User: The target is single-stranded DNA-binding protein: MSVNKVILVGNLGKDPELRYTASGTAVANFSLATTERYKDRDGNSQEKTEWHNIVAWRQLAEICGKYLSKGRQVYIEGKIQTRSYEDRDGNRRYITEIVADQMQMLGRPGDDNSGGGGGYQRREPHPERQERPASNNQPQQNQYEEPPFNPDDDIPF
The starting minibinder is: SEEEKLKEELLRDFRELYKIRKEWYKKNGTEPEADLMTDEVMISMMKPMFPDISVEELREAIKQL
Every structure and effect on binding here is computed, not measured.

What happens to binding with alanine in place of the binder's Glu23 and phenylalanine in place of its Met45?

Advisor: It likely goes up, and this becomes the baseline. Position 23, in helix 1, gives up a salt bridge to target Arg19. In helix 3, Phe45 keeps methionine's contacts with target Arg83 and Glu97 and adds Gln81 and Ile95. A broad ring plausibly covers these strands better, though the edits come together.

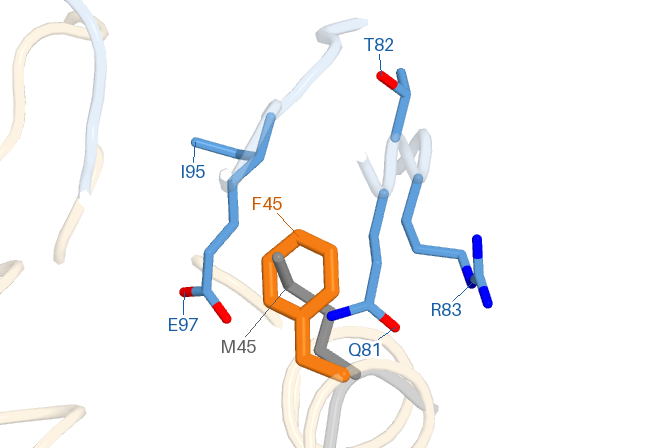
Phenylalanine in place of Met45 near target Gln81, Arg83, Ile95 and Glu97, with the old side chain gray, the new orange and the target blue. Throughout, dashed lines are the polar contacts of just the one model drawn; the text counts only contacts that most of the models share.

User: Does aspartate in place of Pro32 leave binding better or worse?

Advisor: Better, by prediction, so it is kept. Proline, in helix 2, only grazes target Arg93, whereas aspartate forms a salt bridge with it, the likely source of the gain.

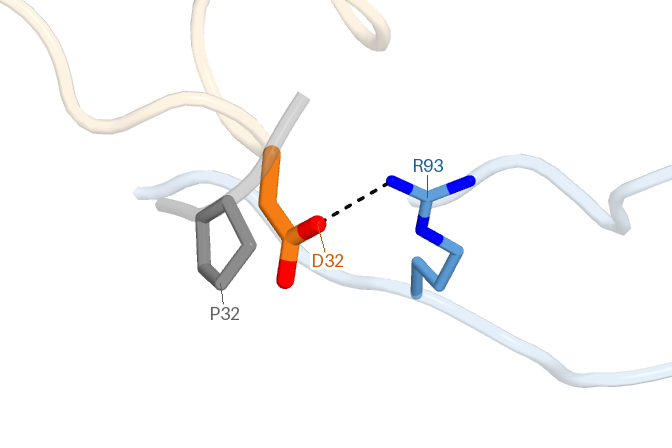
Aspartate in place of Pro32, with target Arg93.

User: Is binding lower or higher with methionine in place of Thr30, valine in place of Glu33 and isoleucine in place of Val41?

Advisor: Lower, as modelled, so the baseline stands. Loop residue Met30 brushes target Ile95, and Ile41 in helix 3 rests against target Arg83 and Tyr85. But valine in helix 2 cannot make Glu33's hydrogen bond to target Asn53, one possible cost.

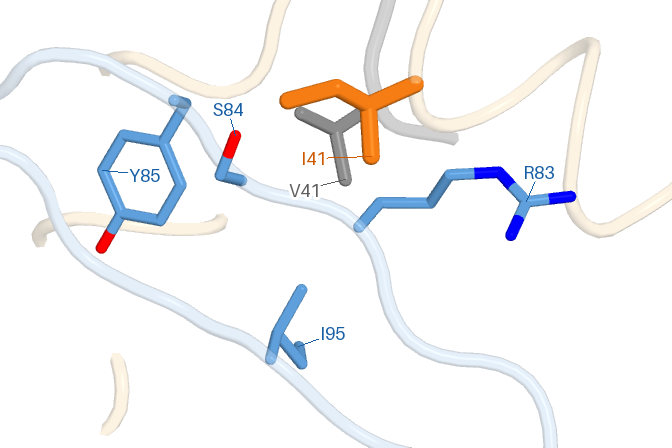
Isoleucine in place of Val41, with target Arg83, Ser84, Tyr85 and Ile95.

User: Threonine in place of Glu9, tryptophan in place of Glu16 and glutamine in place of Met49 make a better binder. Agree or disagree?

Advisor: Disagree; predicted binding is far worse. Position 9 still skims target Ser23, and Gln49 adds a hydrogen bond to target Arg58. However, Trp16 trades a hydrogen bond to the target's Ala22 backbone for one to Tyr20's, the binder shifts, and its Asp13 loses target Thr25. Disturbing helix 1 may be the problem.

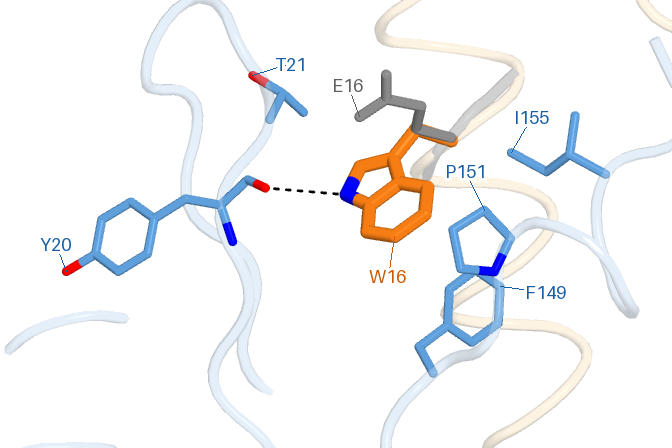
Tryptophan in place of Glu16 near target Tyr20 and Thr21, with the old binder laid onto the new pose.

User: What happens with arginine in place of Val41 and asparagine in place of Pro48?

Advisor: Binding likely drops sharply, and the binder cannot be placed reliably. Both original helix 3 residues touch the target lightly, Val41 around Arg83 and Pro48 at Gln81. A long, positive side chain beside target Arg83 may be unwelcome, but either edit could be responsible.

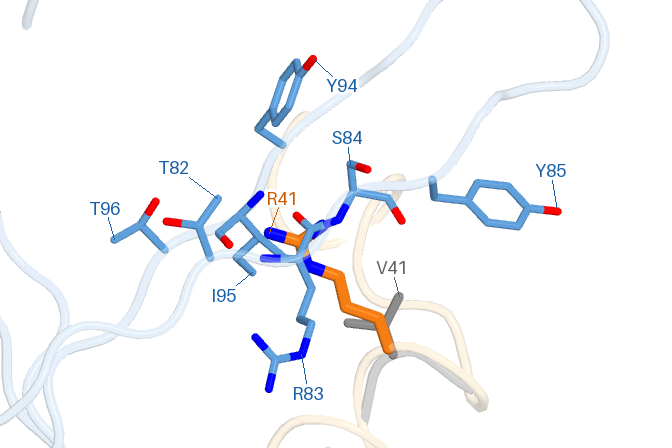
Arginine in place of Val41 near target Arg83 and Tyr85, laid onto the earlier pose.

User: Is binding better or worse with methionine in place of Thr30, asparagine in place of Leu36 and glycine in place of Met49?

Advisor: Better, the prediction says, and all three carry forward. Met30 lightly meets target Asn53 and Ile95. Asn36, in helix 2, keeps target Tyr85 and exchanges Arg93, Tyr94 and Ile95 for Asp87. Position 49 leaves target Trp57 and hydrogen-bonds through its backbone to Arg58, perhaps because glycine allows a closer approach. Binder Lys27 also gains a salt bridge to target Glu17. No edit can claim sole credit.

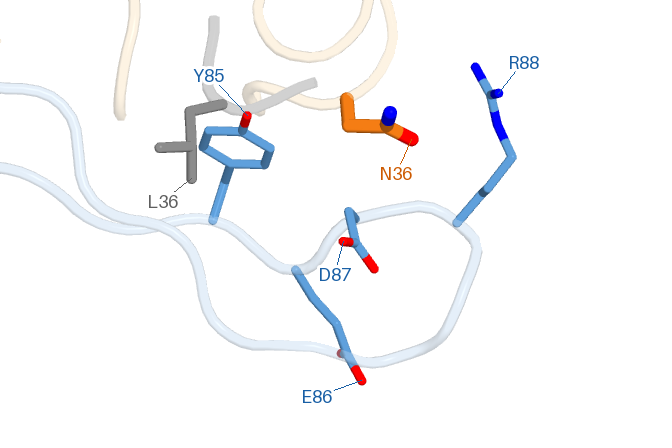
Asparagine in place of Leu36 near target Tyr85 and Asp87, with the old binder laid onto the new pose.

User: Is it lower or higher with proline in place of Asp32, leucine in place of Asn36 and arginine in place of Gly49?

Advisor: Much lower, as computed. Asp32, by now near the like-charged target Asp87, gives way to a proline with no lasting contact, and Leu36 has none either. Arg49 reaches target Trp57 but replaces the backbone bond to Arg58 with a probable charge repulsion. Binder Ser44, Met46 and Pro48 lose contacts too.

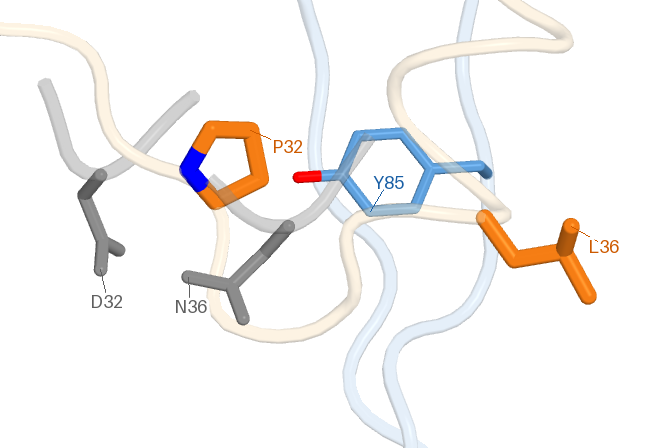
Leucine in place of Asn36 and proline in place of Asp32, with target Tyr85 and the old binder laid onto the new pose.

User: Isoleucine in place of Val41, alone, improves binding. Agree or disagree?

Advisor: Disagree; it is predicted to bind far worse, with no dependable pose. Valine lies against target Arg83, and an extra carbon may fit poorly. Yet isoleucine made that contact in round 3, so simple crowding is an incomplete explanation.

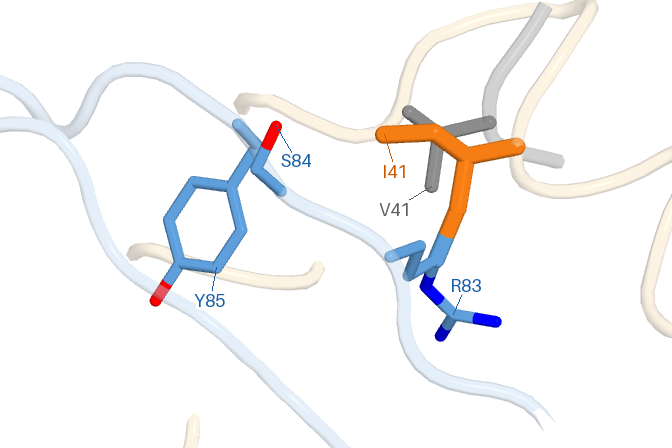
Isoleucine in place of Val41, with target Arg83, Ser84 and Tyr85.

User: What happens with valine in place of Glu33 together with isoleucine in place of Val41?

Advisor: Binding likely falls a long way. Position 33 still meets target Tyr85 and Ile95, and position 41 still meets Arg83. Binder Met37 loses target Tyr85, but the contacts hardly explain so large a drop.

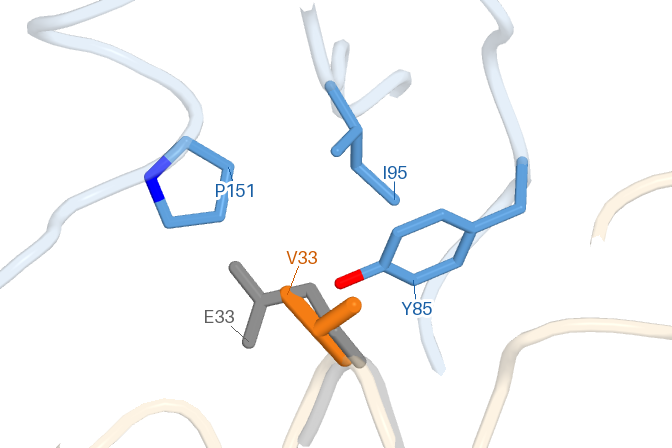
Valine in place of Glu33 near target Tyr85 and Ile95, with the old binder laid onto the new pose.

User: Is binding better or worse with histidine in place of Asp13, glycine in place of Asn28 and glycine in place of Glu33?

Advisor: Far worse in the prediction, which leaves the placement uncertain. In helix 1, Asp13 hydrogen-bonds to target Thr21, Ser23 and Thr25, and Asn28 to Lys14. Histidine probably cannot reproduce aspartate's network, while the glycines remove contacting side chains and may loosen their helices.

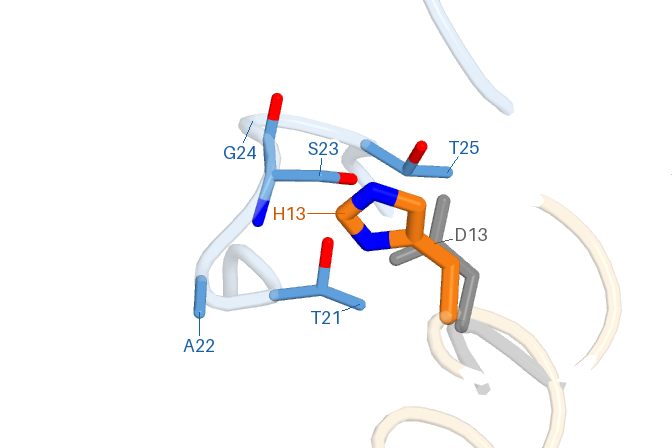
Histidine in place of Asp13 near target Thr21, Ser23 and Thr25, laid onto the earlier pose.

User: Is it lower or higher with glutamate in place of Asp13, leucine in place of Ile20 and tyrosine in place of Ser44?

Advisor: Predicted binding is much lower, again without a trustworthy pose. Glutamate keeps the charge but may overreach Asp13's partners. Ile20 normally leans on target Arg19, and little Ser44 hydrogen-bonds to target Gln81 and Arg83, where tyrosine may be too bulky. These effects cannot be separated.

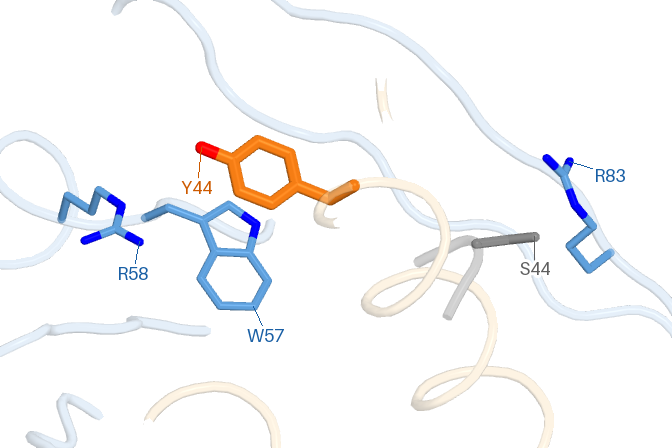
Tyrosine in place of Ser44 near target Trp57, Arg58 and Arg83, laid onto the earlier pose.

User: Lysine in place of Glu31 makes a better binder. Agree or disagree?

Advisor: Disagree; modelled binding is far worse. Neither side chain at this helix 2 position steadily touches the target. Binder Asn36 loses target Tyr85, and binder Arg21 moves from target Val55 to Trp57. The charge reversal may act indirectly, but the cause is unclear.

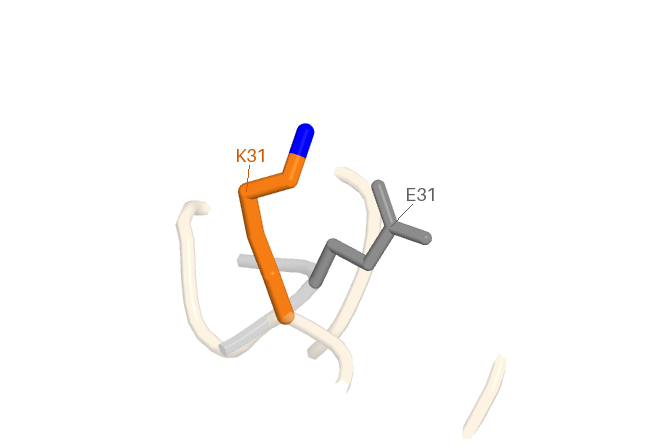
Lysine in place of Glu31, with no target residue close enough to draw.

User: What happens with arginine in place of Phe45?

Advisor: Binding likely plunges, and no convincing pose emerges. The ring covers target Gln81, Arg83, Ile95 and Glu97. Arginine could in principle pair with Glu97, but it brings positive charge beside Arg83, and this patch seems to prefer a nonpolar cover.

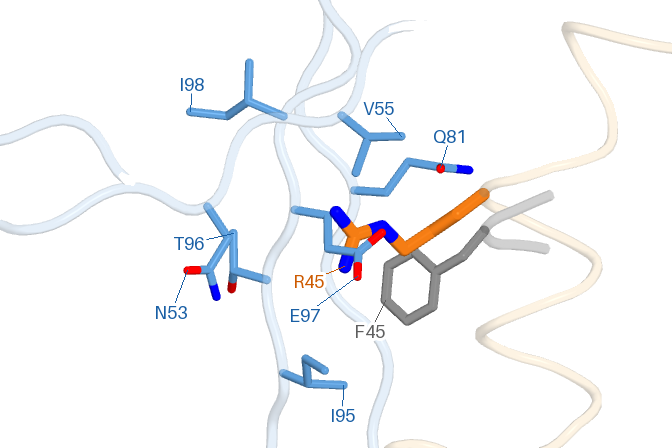
Arginine in place of Phe45 near target Gln81, Ile95 and Glu97, laid onto the earlier pose.

User: Does arginine in place of Leu6 leave binding better or worse?

Advisor: Neither; predicted binding is about equal, and Leu6 stays. This helix 1 position has no lasting target contact with either side chain.

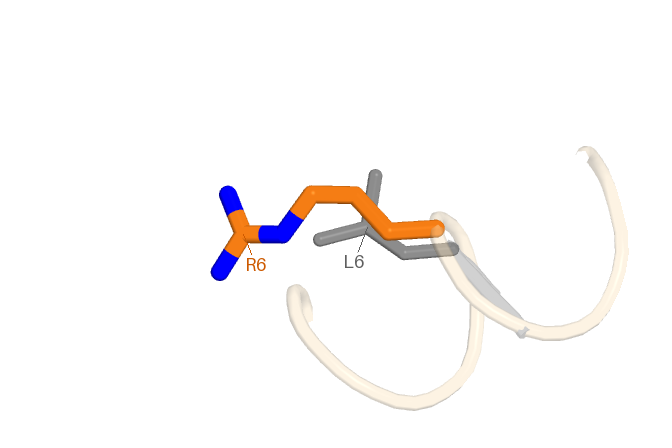
Arginine in place of Leu6, with no target residue close enough to draw.

User: Is binding lower or higher with valine in place of Tyr18 and glutamate in place of Ala23?

Advisor: Essentially the same, as computed, so the baseline holds. Position 18, in helix 1, stays clear of the target. Glu23 restores the salt bridge to target Arg19, which apparently adds little, while binder Met37 loses target Tyr85.

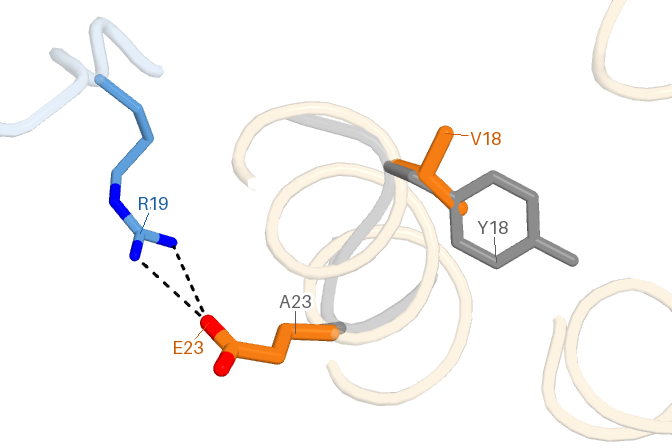
Glutamate in place of Ala23 and valine in place of Tyr18, with target Arg19.

User: Tyrosine in place of Phe45 and methionine in place of Phe50 improve binding. Agree or disagree?

Advisor: Disagree; the variant is predicted to bind far worse and has no reliable placement. Tyrosine's hydroxyl may not suit the patch Phe45 covers. Loop residue Phe50 only brushes target Trp57 and Arg58, but its replacement could also matter.

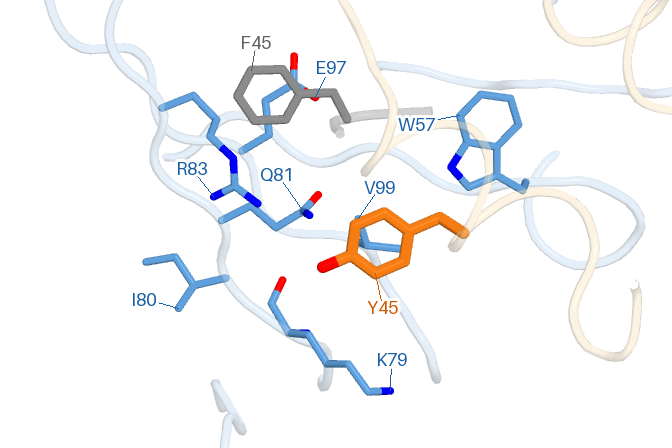
Tyrosine in place of Phe45 near target Gln81, Arg83 and Glu97, laid onto the earlier pose.

User: What happens with leucine in place of Glu16?

Advisor: Binding likely goes down steeply. Leucine still touches target Thr21 but cannot hydrogen-bond to the Ala22 backbone, and neighboring binder Leu17 slides from target Val27 to Thr25. Tryptophan lost the same bond in round 4, suggesting that it matters.

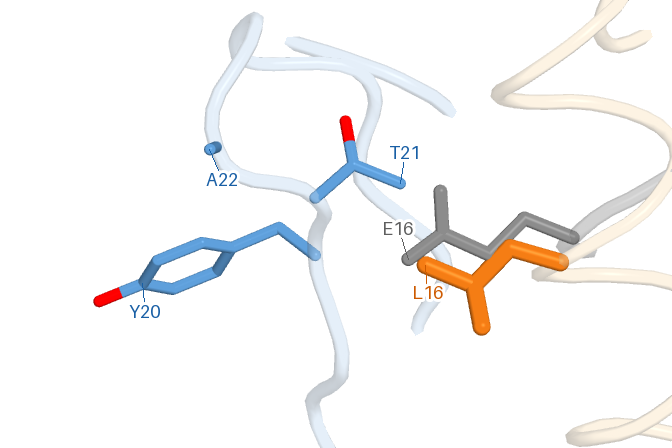
Leucine in place of Glu16, with target Tyr20, Thr21 and Ala22.

User: Which design is best overall, and what does this target want?

Advisor: The round 6 design, predicted to bind far better than the start, with a confidently modelled interface: SEEEKLKEELLRDFRELYKIRKAWYKKNGMEDEADNMTDEVMISFMKPGFPDISVEELREAIKQL

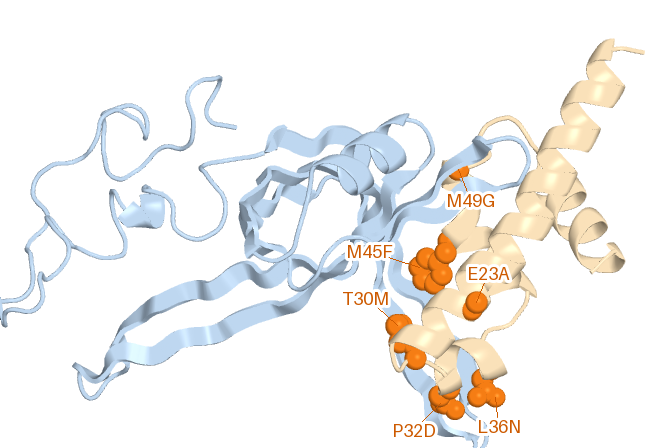
The final complex, with the target pale blue, the binder pale orange and side chains that differ from the start as orange spheres.

It carries Ala23, Met30, Asp32, Asn36, Phe45 and Gly49.

On helix 1, the predictions favor acidic hydrogen-bond acceptors facing the target's Thr21 to Thr25 stretch: Glu16 and, with less direct evidence, Asp13. Binder Leu17, Ile20 and Trp24 supply nonpolar contact, while Arg21 and Tyr25 make polar links to target Glu97.

On helix 3, they favor phenylalanine at 45 over target Gln81, Arg83, Ile95 and Glu97, with compact Val41 and Ser44 against Arg83. Gly49 beside target Arg58 and Asn36 against Tyr85 are favored as part of a group of edits. Helix 2 does best with acidic residues at 31 to 33, although Asp32's salt bridge to target Arg93 is absent from the final model.

Binder positions 6, 18 and 23 look tolerant. The predictions argue against a hydrophobic residue at 16, lysine at 31, anything larger than valine at 41, and arginine near target Arg83 or Arg58.